Target, a HypC/HybG/HupF family hydrogenase formation chaperone from the TACK group: MCLAVPAKVVEIVGDSAKVDFGSGVLREVNIALLEKVEKGNYVLVHAGYAIQLLDEKEAEETLRLWRELLEEAEIVGVEKDED

Starting nanobody (VHH): DVQLVESGGGLVQAGGSLRVSCAASGRTDSIITMGWFRQAPGKEREFVAAIKWVGGTTYYADSVKGRFTISRDSAKNTVYLQMNSLKPEDTAVYYCAASEVYSNNKGRRADDYDYWGQGTQVTVSS

Here is the predicted structure of the unmutated complex.
Amino acid sequence: MCLAVPAKVVEIVGDSAKVDFGSGVLREVNIALLEKVEKGNYVLVHAGYAIQLLDEKEAEETLRLWRELLEEAEIVGVEKDED
Amino acid sequence: DVQLVESGGGLVQAGGSLRVSCAASGRTDSIITMGWFRQAPGKEREFVAAIKWVGGTTYYADSVKGRFTISRDSAKNTVYLQMNSLKPEDTAVYYCAASEVYSNNKGRRADDYDYWGQGTQVTVSS
């Protein structure tokens, strides 16, 4: 299972960003693997790192697919490797 | 959308100190990094120092470490470069720059900066 999760960059602090995975709750991830990032970009997050910058089309498609996945999982239950 | 105005340049004797300032105006809430670069006649523009606007992390060129200090006053949208123990080799036009984009190059590459000031001359006499 792919563990890379799409998120929107809300705030940049040093080499980290506060990102929104869609709930409005912000989590901090490391962005130093990416050459360039700006507020409002979408990124794929894995293991606390932003690993890929998404363009607008990729972000829209990725978020749509993740939303569909979560709706199909319904109750509890997207199996995630998160704490 | 961001305007940068440097000030504080001038003539100073070797061993002396000088502080240059860069005031940012316009859409300043989008700034992520500000930096200082310098260019001596006949040379390429070179990195001097940078500061992350949020968090305040600073980076310096090896040639100025221990002598120069970059700082900010976020209330005035102003960045300072305090230059101590000046040498004739520090003679250059000093440019302030600002970036709205995070770069993993620690602010060292001029190509990563979106806005530039007109420069202020610093001349160090022996």

The site comprised target strand residues Glu11 to Val13 and loop residues Gly14, Asp15, Ile31, Ala32 and Leu34 to Lys39. Numbering is sequential along each chain, and residues are the nanobody's unless assigned to the target. Binding was never measured; all structures and outcomes were computed. Each variant was compared with the template, the best design up to that point.

## Variant 1

Glutamine was put in place of Gly55 (CDR2), which grazed target Val13, and histidine in place of Tyr102 (CDR3). The tyrosine packed against target Ile12, Asp15, Ile31, Ala32 and Val37, hydrogen-bonded to Asp15 and paired backbones with Val37. Modelled with the target, the variant was seemingly a weaker binder. It had no reliable pose; the smaller, more polar histidine may have filled this largely hydrophobic patch poorly.

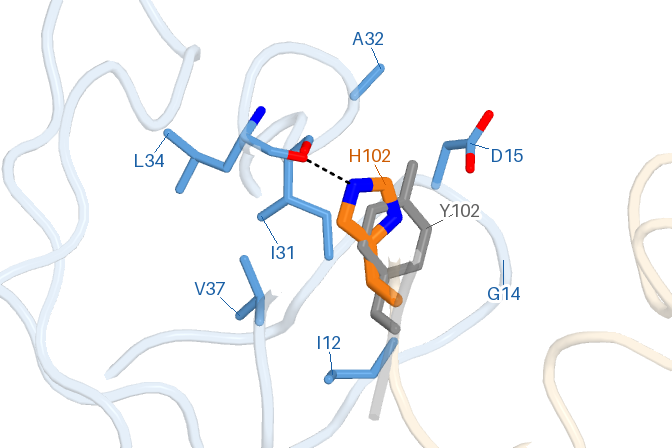
Histidine in place of Tyr102 near target Ile12, Asp15 and Val37, with the old side chain gray, the new one orange and target residues blue. Only one of the repeated predictions is pictured each time, with dashes for its possible hydrogen bonds; the text counts only contacts that most of the models share.

## Variant 2

Serine went in place of both Thr33 (CDR1), which had no steady contact, and Val101 (CDR3), which lay against target Lys36 and Glu38. Isoleucine went in place of Val54 (CDR2), which touched target Val13. The binder was predicted to underperform the template. Its placement was uncertain, and lost nonpolar surface at 101 was one possible cause.

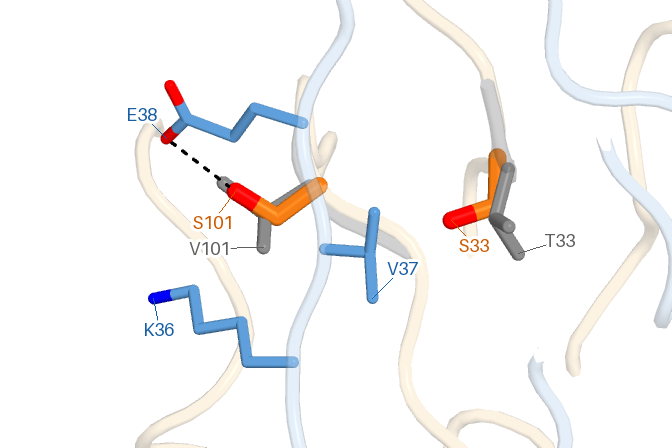
Serine in place of Val101 and Thr33, with target Lys36, Val37 and Glu38.

## Variant 3

This variant had histidine in place of Ile32 (CDR1), which contacted target Ile12, tryptophan in place of the closely packed Tyr102, and aspartate in place of Asn104 (CDR3). The asparagine packed and hydrogen-bonded along target Ala32, Leu34 and Glu35. Next to the template, predicted binding was worse. No dependable pose emerged. Aspartate might have repelled target Glu35, but no replacement was tested alone.

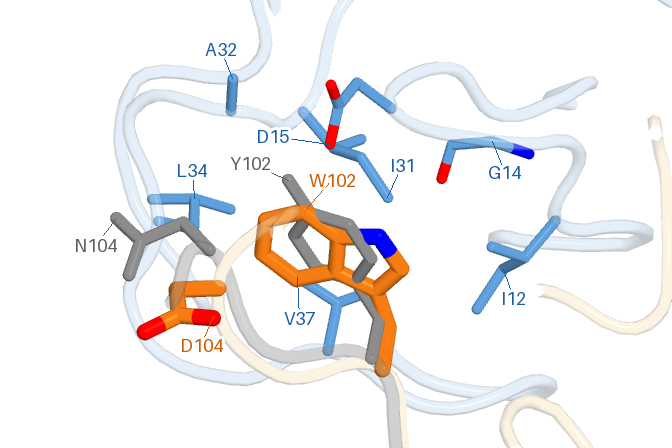
Tryptophan in place of Tyr102 and aspartate in place of Asn104, laid onto the template's pose near target Asp15, Ala32 and Leu34.

## Variant 4

Leucine was put in place of Val54, which packed against target Val13. The modelled variant was seemingly a stronger binder and became the template. Leu54 kept that contact, reached target Glu11 and formed a backbone hydrogen bond with target Gly14. The longer side chain probably covered more of the strand.

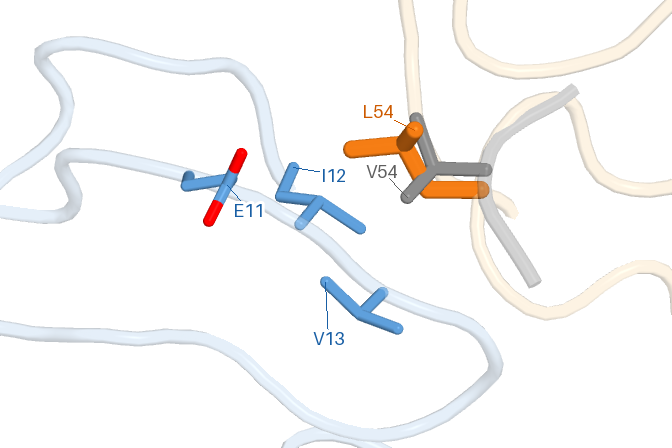
Leucine in place of Val54, with target Glu11, Ile12 and Val13.

## Variant 5

Histidine went in place of Ser103 (CDR3), which only brushed target Glu35. The binder was predicted to outbind the template and was carried forward. His103 packed against target Lys36, while the salt bridge from Asp112 to that lysine disappeared. A ring against the lysine's aliphatic chain may have been worth more than the ion pair.

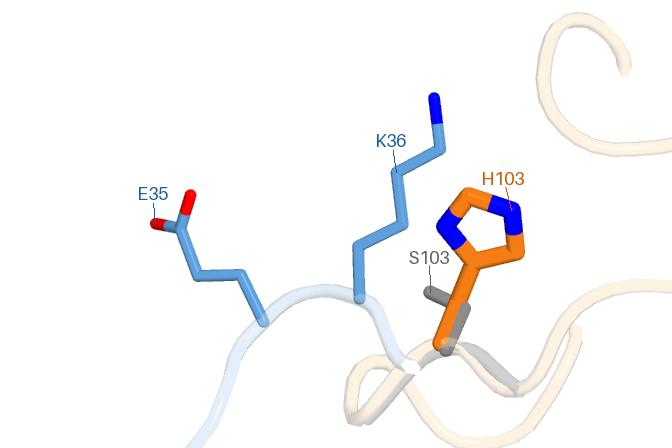
Histidine in place of Ser103, with target Glu35 and Lys36.

## Variant 6

Asparagine was put in place of Ser30 (CDR1), which grazed target Lys39, and leucine in place of both Val101, against target Lys36 and Glu38, and Asn104, along target Ala32, Leu34 and Glu35. Predicted binding was far worse than the template's. The complex could not be modelled with confidence. Leucine lacks the amide that had hydrogen-bonded to the target backbone, which may have contributed.

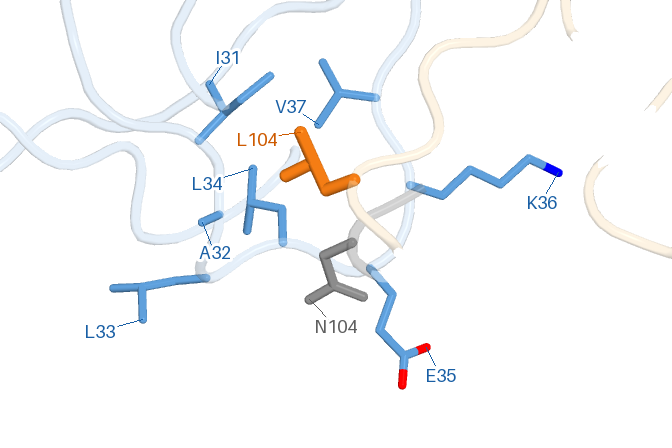
Leucine in place of Asn104, laid onto the template's pose near target Ala32, Leu34 and Glu35.

## Variant 7

Glutamate went in place of Asp29 (CDR1), whose backbone hydrogen-bonded to target Lys39, and proline in place of Tyr102, the backbone partner of target Val37. The modelled variant was seemingly a much weaker binder. It lacked a reliable pose, plausibly because proline offers neither an aromatic ring nor a backbone NH.

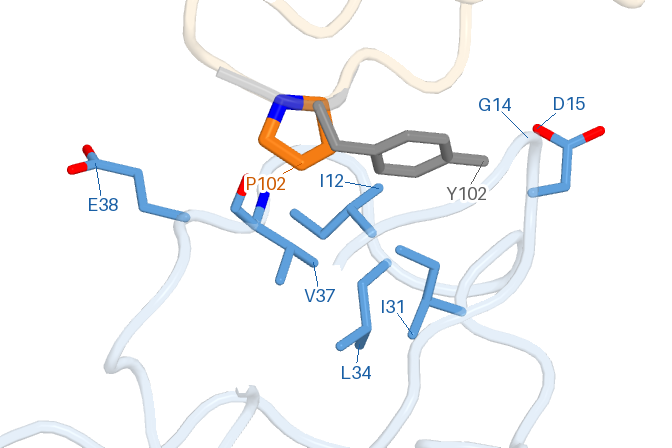
Proline in place of Tyr102, laid onto the template's pose near target Ile12, Asp15 and Val37.

## Variant 8

This variant had glutamine in place of Lys52 (CDR2), which rested on target Gly14, proline in place of Gly55, just touching target Val13, and tryptophan in place of Tyr102, between target Ile12 and Val37. It was predicted to outbind the template and succeeded it.

Gln52 stayed on target Gly14, and Pro55 packed against target Val13. Trp102 kept the tyrosine's contacts, adding target Lys36 and a hydrogen bond to the target Gly14 backbone. Lys106 (CDR3) gained a salt bridge with target Asp15, while Asn104 lost its packing on target Leu34. The larger ring may have fitted better, although variant 3 had carried it without success and the credit could not be divided.

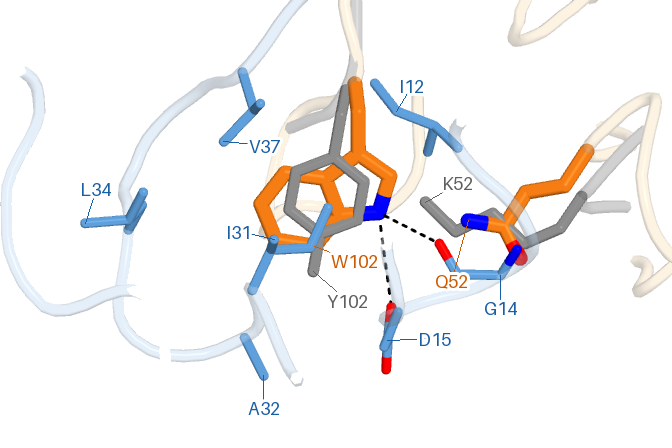
Tryptophan in place of Tyr102 and glutamine in place of Lys52, with target Ile12, Gly14, Asp15 and Val37.

## Variant 9

Asparagine went in place of Ser30, now without a steady contact, and histidine in place of Lys106, the salt-bridge partner of target Asp15. Predicted binding was better than the template's, and both replacements were kept. Asn30 hydrogen-bonded to target Lys39, while His106 hydrogen-bonded to and packed against target Asp15. Either could have produced the gain.

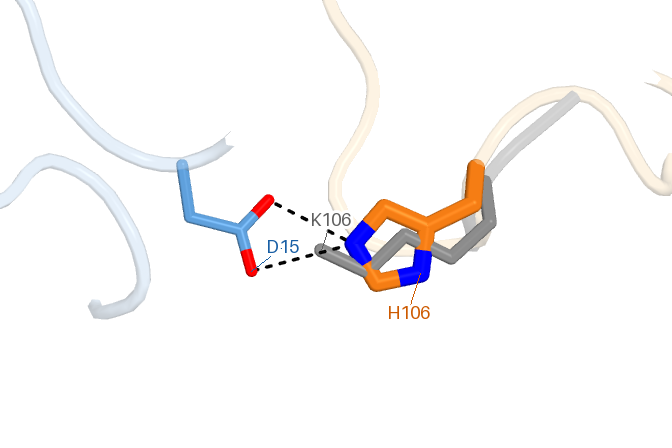
Histidine in place of Lys106, with target Asp15.

## Variant 10

Phenylalanine was put in place of Gln52, which packed on and hydrogen-bonded to target Gly14, tyrosine in place of Trp102, spanning target Ile12 to Val37, and lysine in place of His106, on target Asp15. The modelled variant was seemingly a weaker binder. The hydrogen bonds from 52 and 102 to target Gly14 vanished, Tyr102 missed target Ala32 and Lys36, and Lys106 found no steady partner. These losses apparently outweighed new contacts between Asn104 and target Ala32.

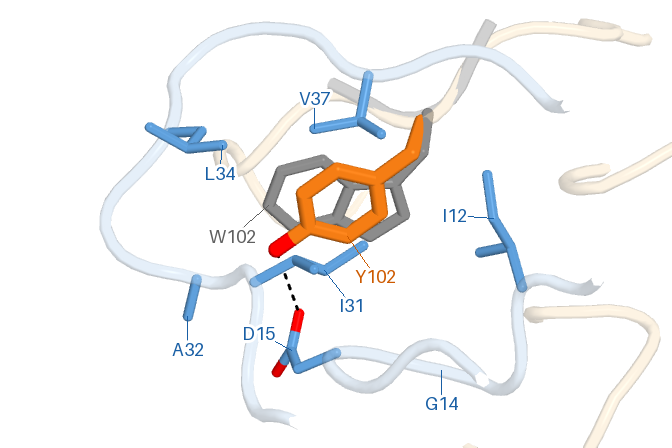
Tyrosine in place of Trp102, with target Gly14, Asp15, Ala32 and Val37.

## Variant 11

Tryptophan went in place of Ile32, and isoleucine in place of both Pro55 and Asn104; the old residues touched target Ile12, Val13 and Glu35, respectively. The binder was predicted to fall far short of the template. Its position was unresolved. Crowding at 32 or lost polarity at 104 might have been responsible.

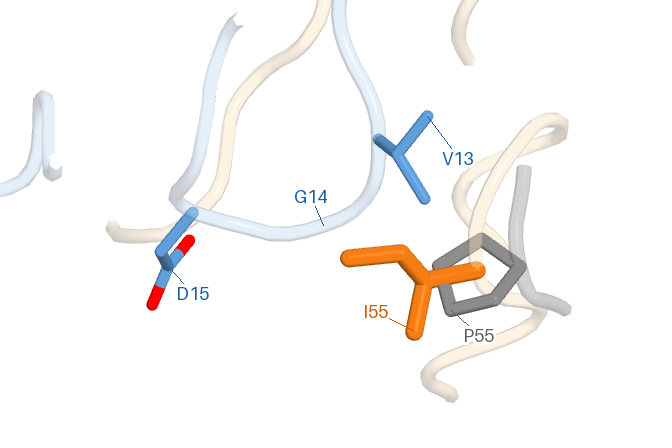
Isoleucine in place of Pro55, laid onto the template's pose near target Val13, Gly14 and Asp15.

## Variant 12

Serine was put in place of Asp111 and alanine in place of Asp114, CDR3 residues without steady target contacts. Predicted binding was about equal to the template's, and the template was retained. Neither new residue engaged the target, suggesting that these charges mattered little.

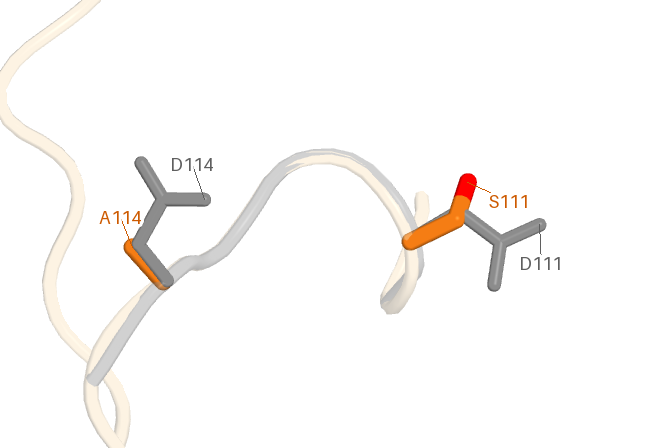
Serine in place of Asp111 and alanine in place of Asp114, with no target residue close enough to draw.

## Variant 13

Threonine went in place of the nanobody's Ile31 (CDR1), which made no lasting contact. The modelled variant was seemingly no different as a binder and was not adopted. Thr31 likewise stayed clear of the target, so its polarity probably had little to act on.

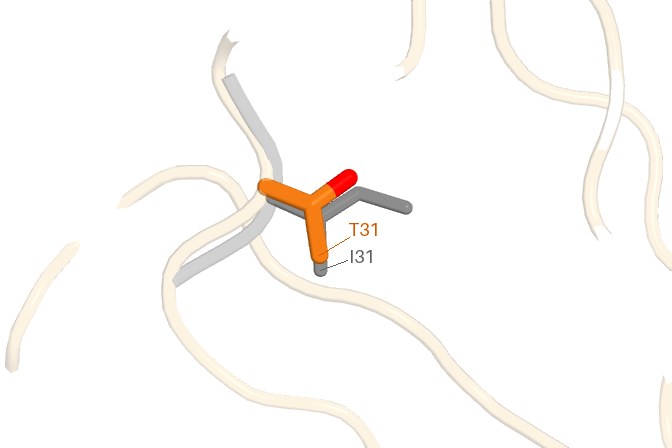
Threonine in place of nanobody Ile31, with no target residue within drawing range.

## Variant 14

Alanine was put in place of Asp114, which lay outside the interface. The binder was predicted roughly to match the template, which stayed unchanged. Ala114 made no steady contact, consistent with variant 12.

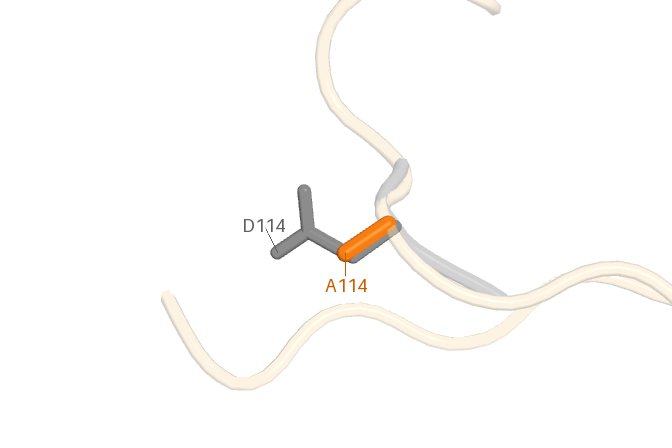
Alanine in place of Asp114, with no target residue near enough to show.

## Variant 15

This variant had valine in place of Leu54, on target Val13 and Gly14, proline in place of Glu100 (CDR3), which grazed target Glu38, and serine in place of Asn104, which packed and paired backbones with target Glu35. Next to the template, predicted binding was worse. All three positions kept their contacts, which left the decline unexplained, though a preference for leucine at 54 would agree with variant 4.

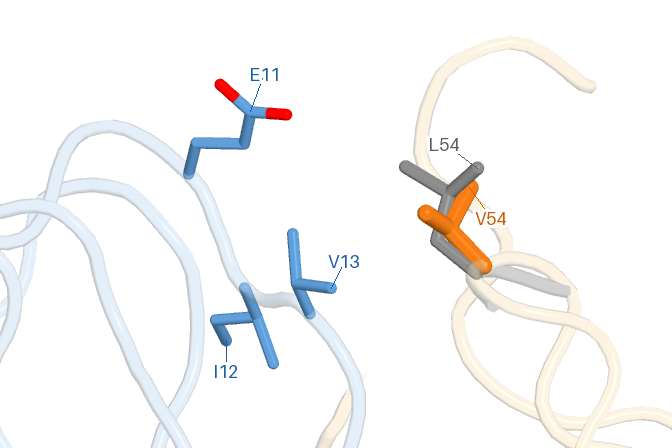
Valine in place of Leu54, with target Glu11, Ile12 and Val13.

## Variant 16

Tyrosine went in place of Trp102, whose partners included target Gly14, Ala32 and Lys36, and serine in place of Asn104, against target Glu35. The modelled variant was seemingly a weaker binder. Tyr102 lost those partners, as in variant 10, and Ser104 kept only its backbone bond to target Glu35. The smaller side chains probably covered the site less fully.

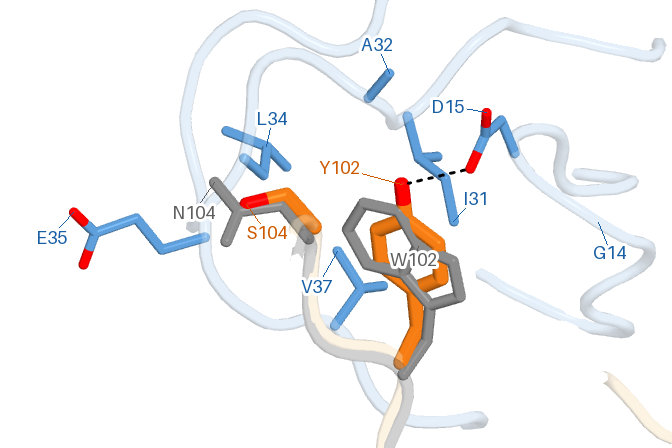
Tyrosine in place of Trp102 and serine in place of Asn104, with target Gly14, Ala32 and Glu35.

## Variant 17

Histidine was put in place of Ile32, which packed against target Ile12, and serine in place of Asn104, beside target Glu35. The binder was predicted to underperform the template by a wide margin. No reliable pose was found. Because variants 15 and 16 had held their poses with Ser104, the lost aliphatic contact at 32 was the likelier cause.

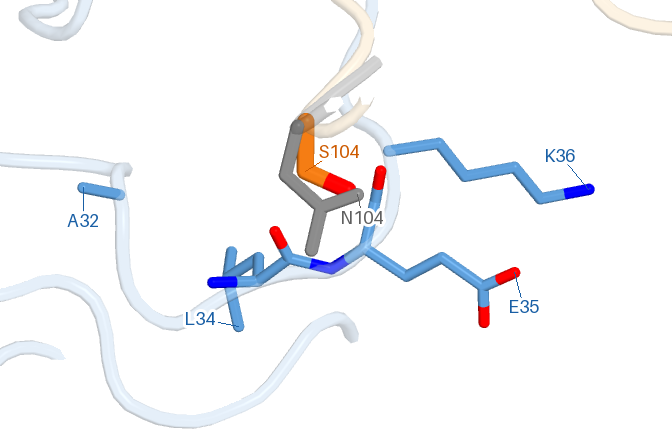
Serine in place of Asn104, laid onto the template's pose near target Leu34, Glu35 and Lys36.

## Variant 18

This variant had isoleucine in place of Asp29, now just brushing target Lys39, phenylalanine in place of Val101, against target Lys36 and Glu38, and glycine in place of Trp102, the most extensively engaged residue. Predicted binding was far worse than the template's. The pose was uncertain, probably in part because glycine left the hydrophobic patch empty.

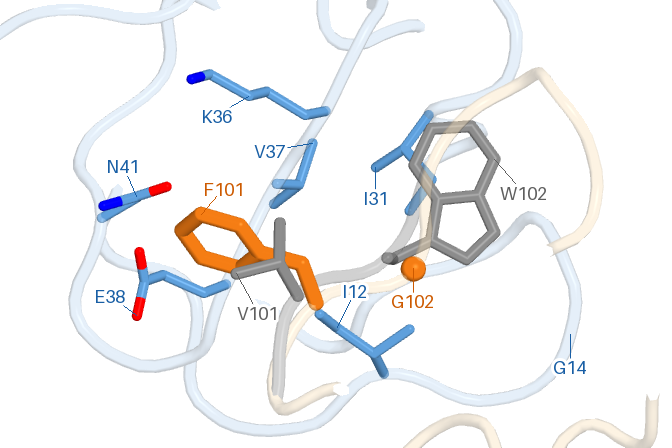
Glycine in place of Trp102 and phenylalanine in place of Val101, laid onto the template's pose near target Ile12, Lys36, Val37 and Glu38.

## Variant 19

Serine went in place of Asp111, which had no steady target partner. The modelled variant was seemingly no different as a binder and was not carried forward. Ser111 also remained outside the interface.

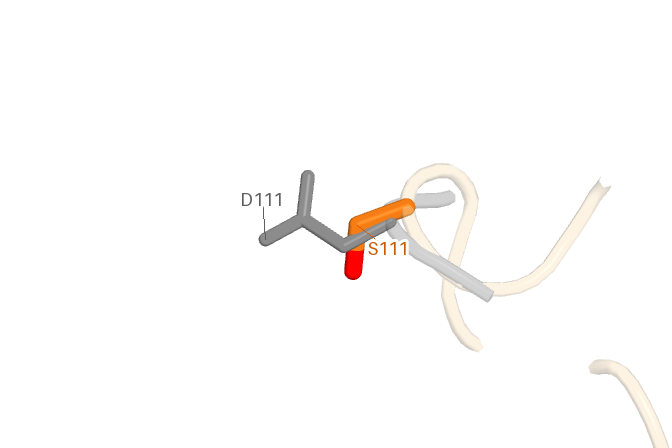
Serine in place of Asp111, with no target residue close enough to draw.

## Overall result

Variant 9 was the best design, with a confidently modelled interface and predicted binding far better than the starting nanobody's. It had accumulated Asn30, Gln52, Leu54, Pro55, Trp102, His103 and His106.

Its sequence: DVQLVESGGGLVQAGGSLRVSCAASGRTDNIITMGWFRQAPGKEREFVAAIQWLPGTTYYADSVKGRFTISRDSAKNTVYLQMNSLKPEDTAVYYCAASEVWHNNHGRRADDYDYWGQGTQVTVSS

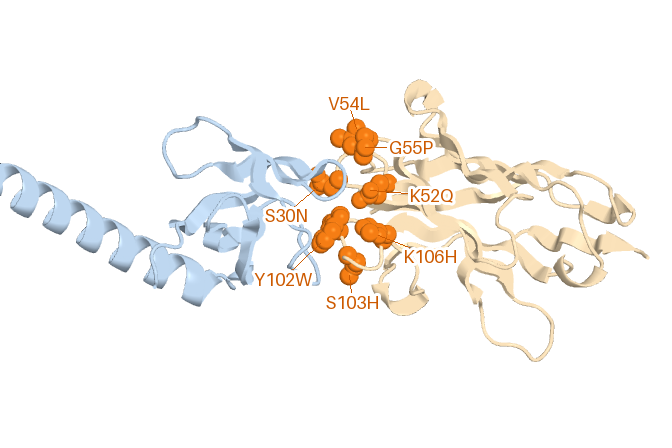
The final complex, with the target pale blue, the binder pale orange and side chains that differ from the start as orange spheres.

## What the predictions favored

The predictions favored a large aromatic residue at 102, preferably tryptophan, packing among target Ile12, Ile31, Ala32 and Val37, hydrogen-bonding to target Gly14 and Asp15, and pairing backbones with Val37. Around it, they favored modest nonpolar side chains: Ile32 on target Ile12, Leu54 and Pro55 on target Val13, and Val101 on target Lys36 and Glu38.

At the polar margins, the preferred residues were amides and histidines: Asn30 at target Lys39, Gln52 at target Gly14, His103 at target Lys36, Asn104 at target Glu35 and His106 at target Asp15. Salt bridges appeared dispensable. Only Leu54 and His103 were shown to improve predicted binding individually.

The predictions argued against histidine, proline or glycine at 102, histidine or tryptophan at 32, and replacing Val101 or Asn104, although all these changes came in combinations. The replacements tried at nanobody positions 31, 111 and 114 made no appreciable difference.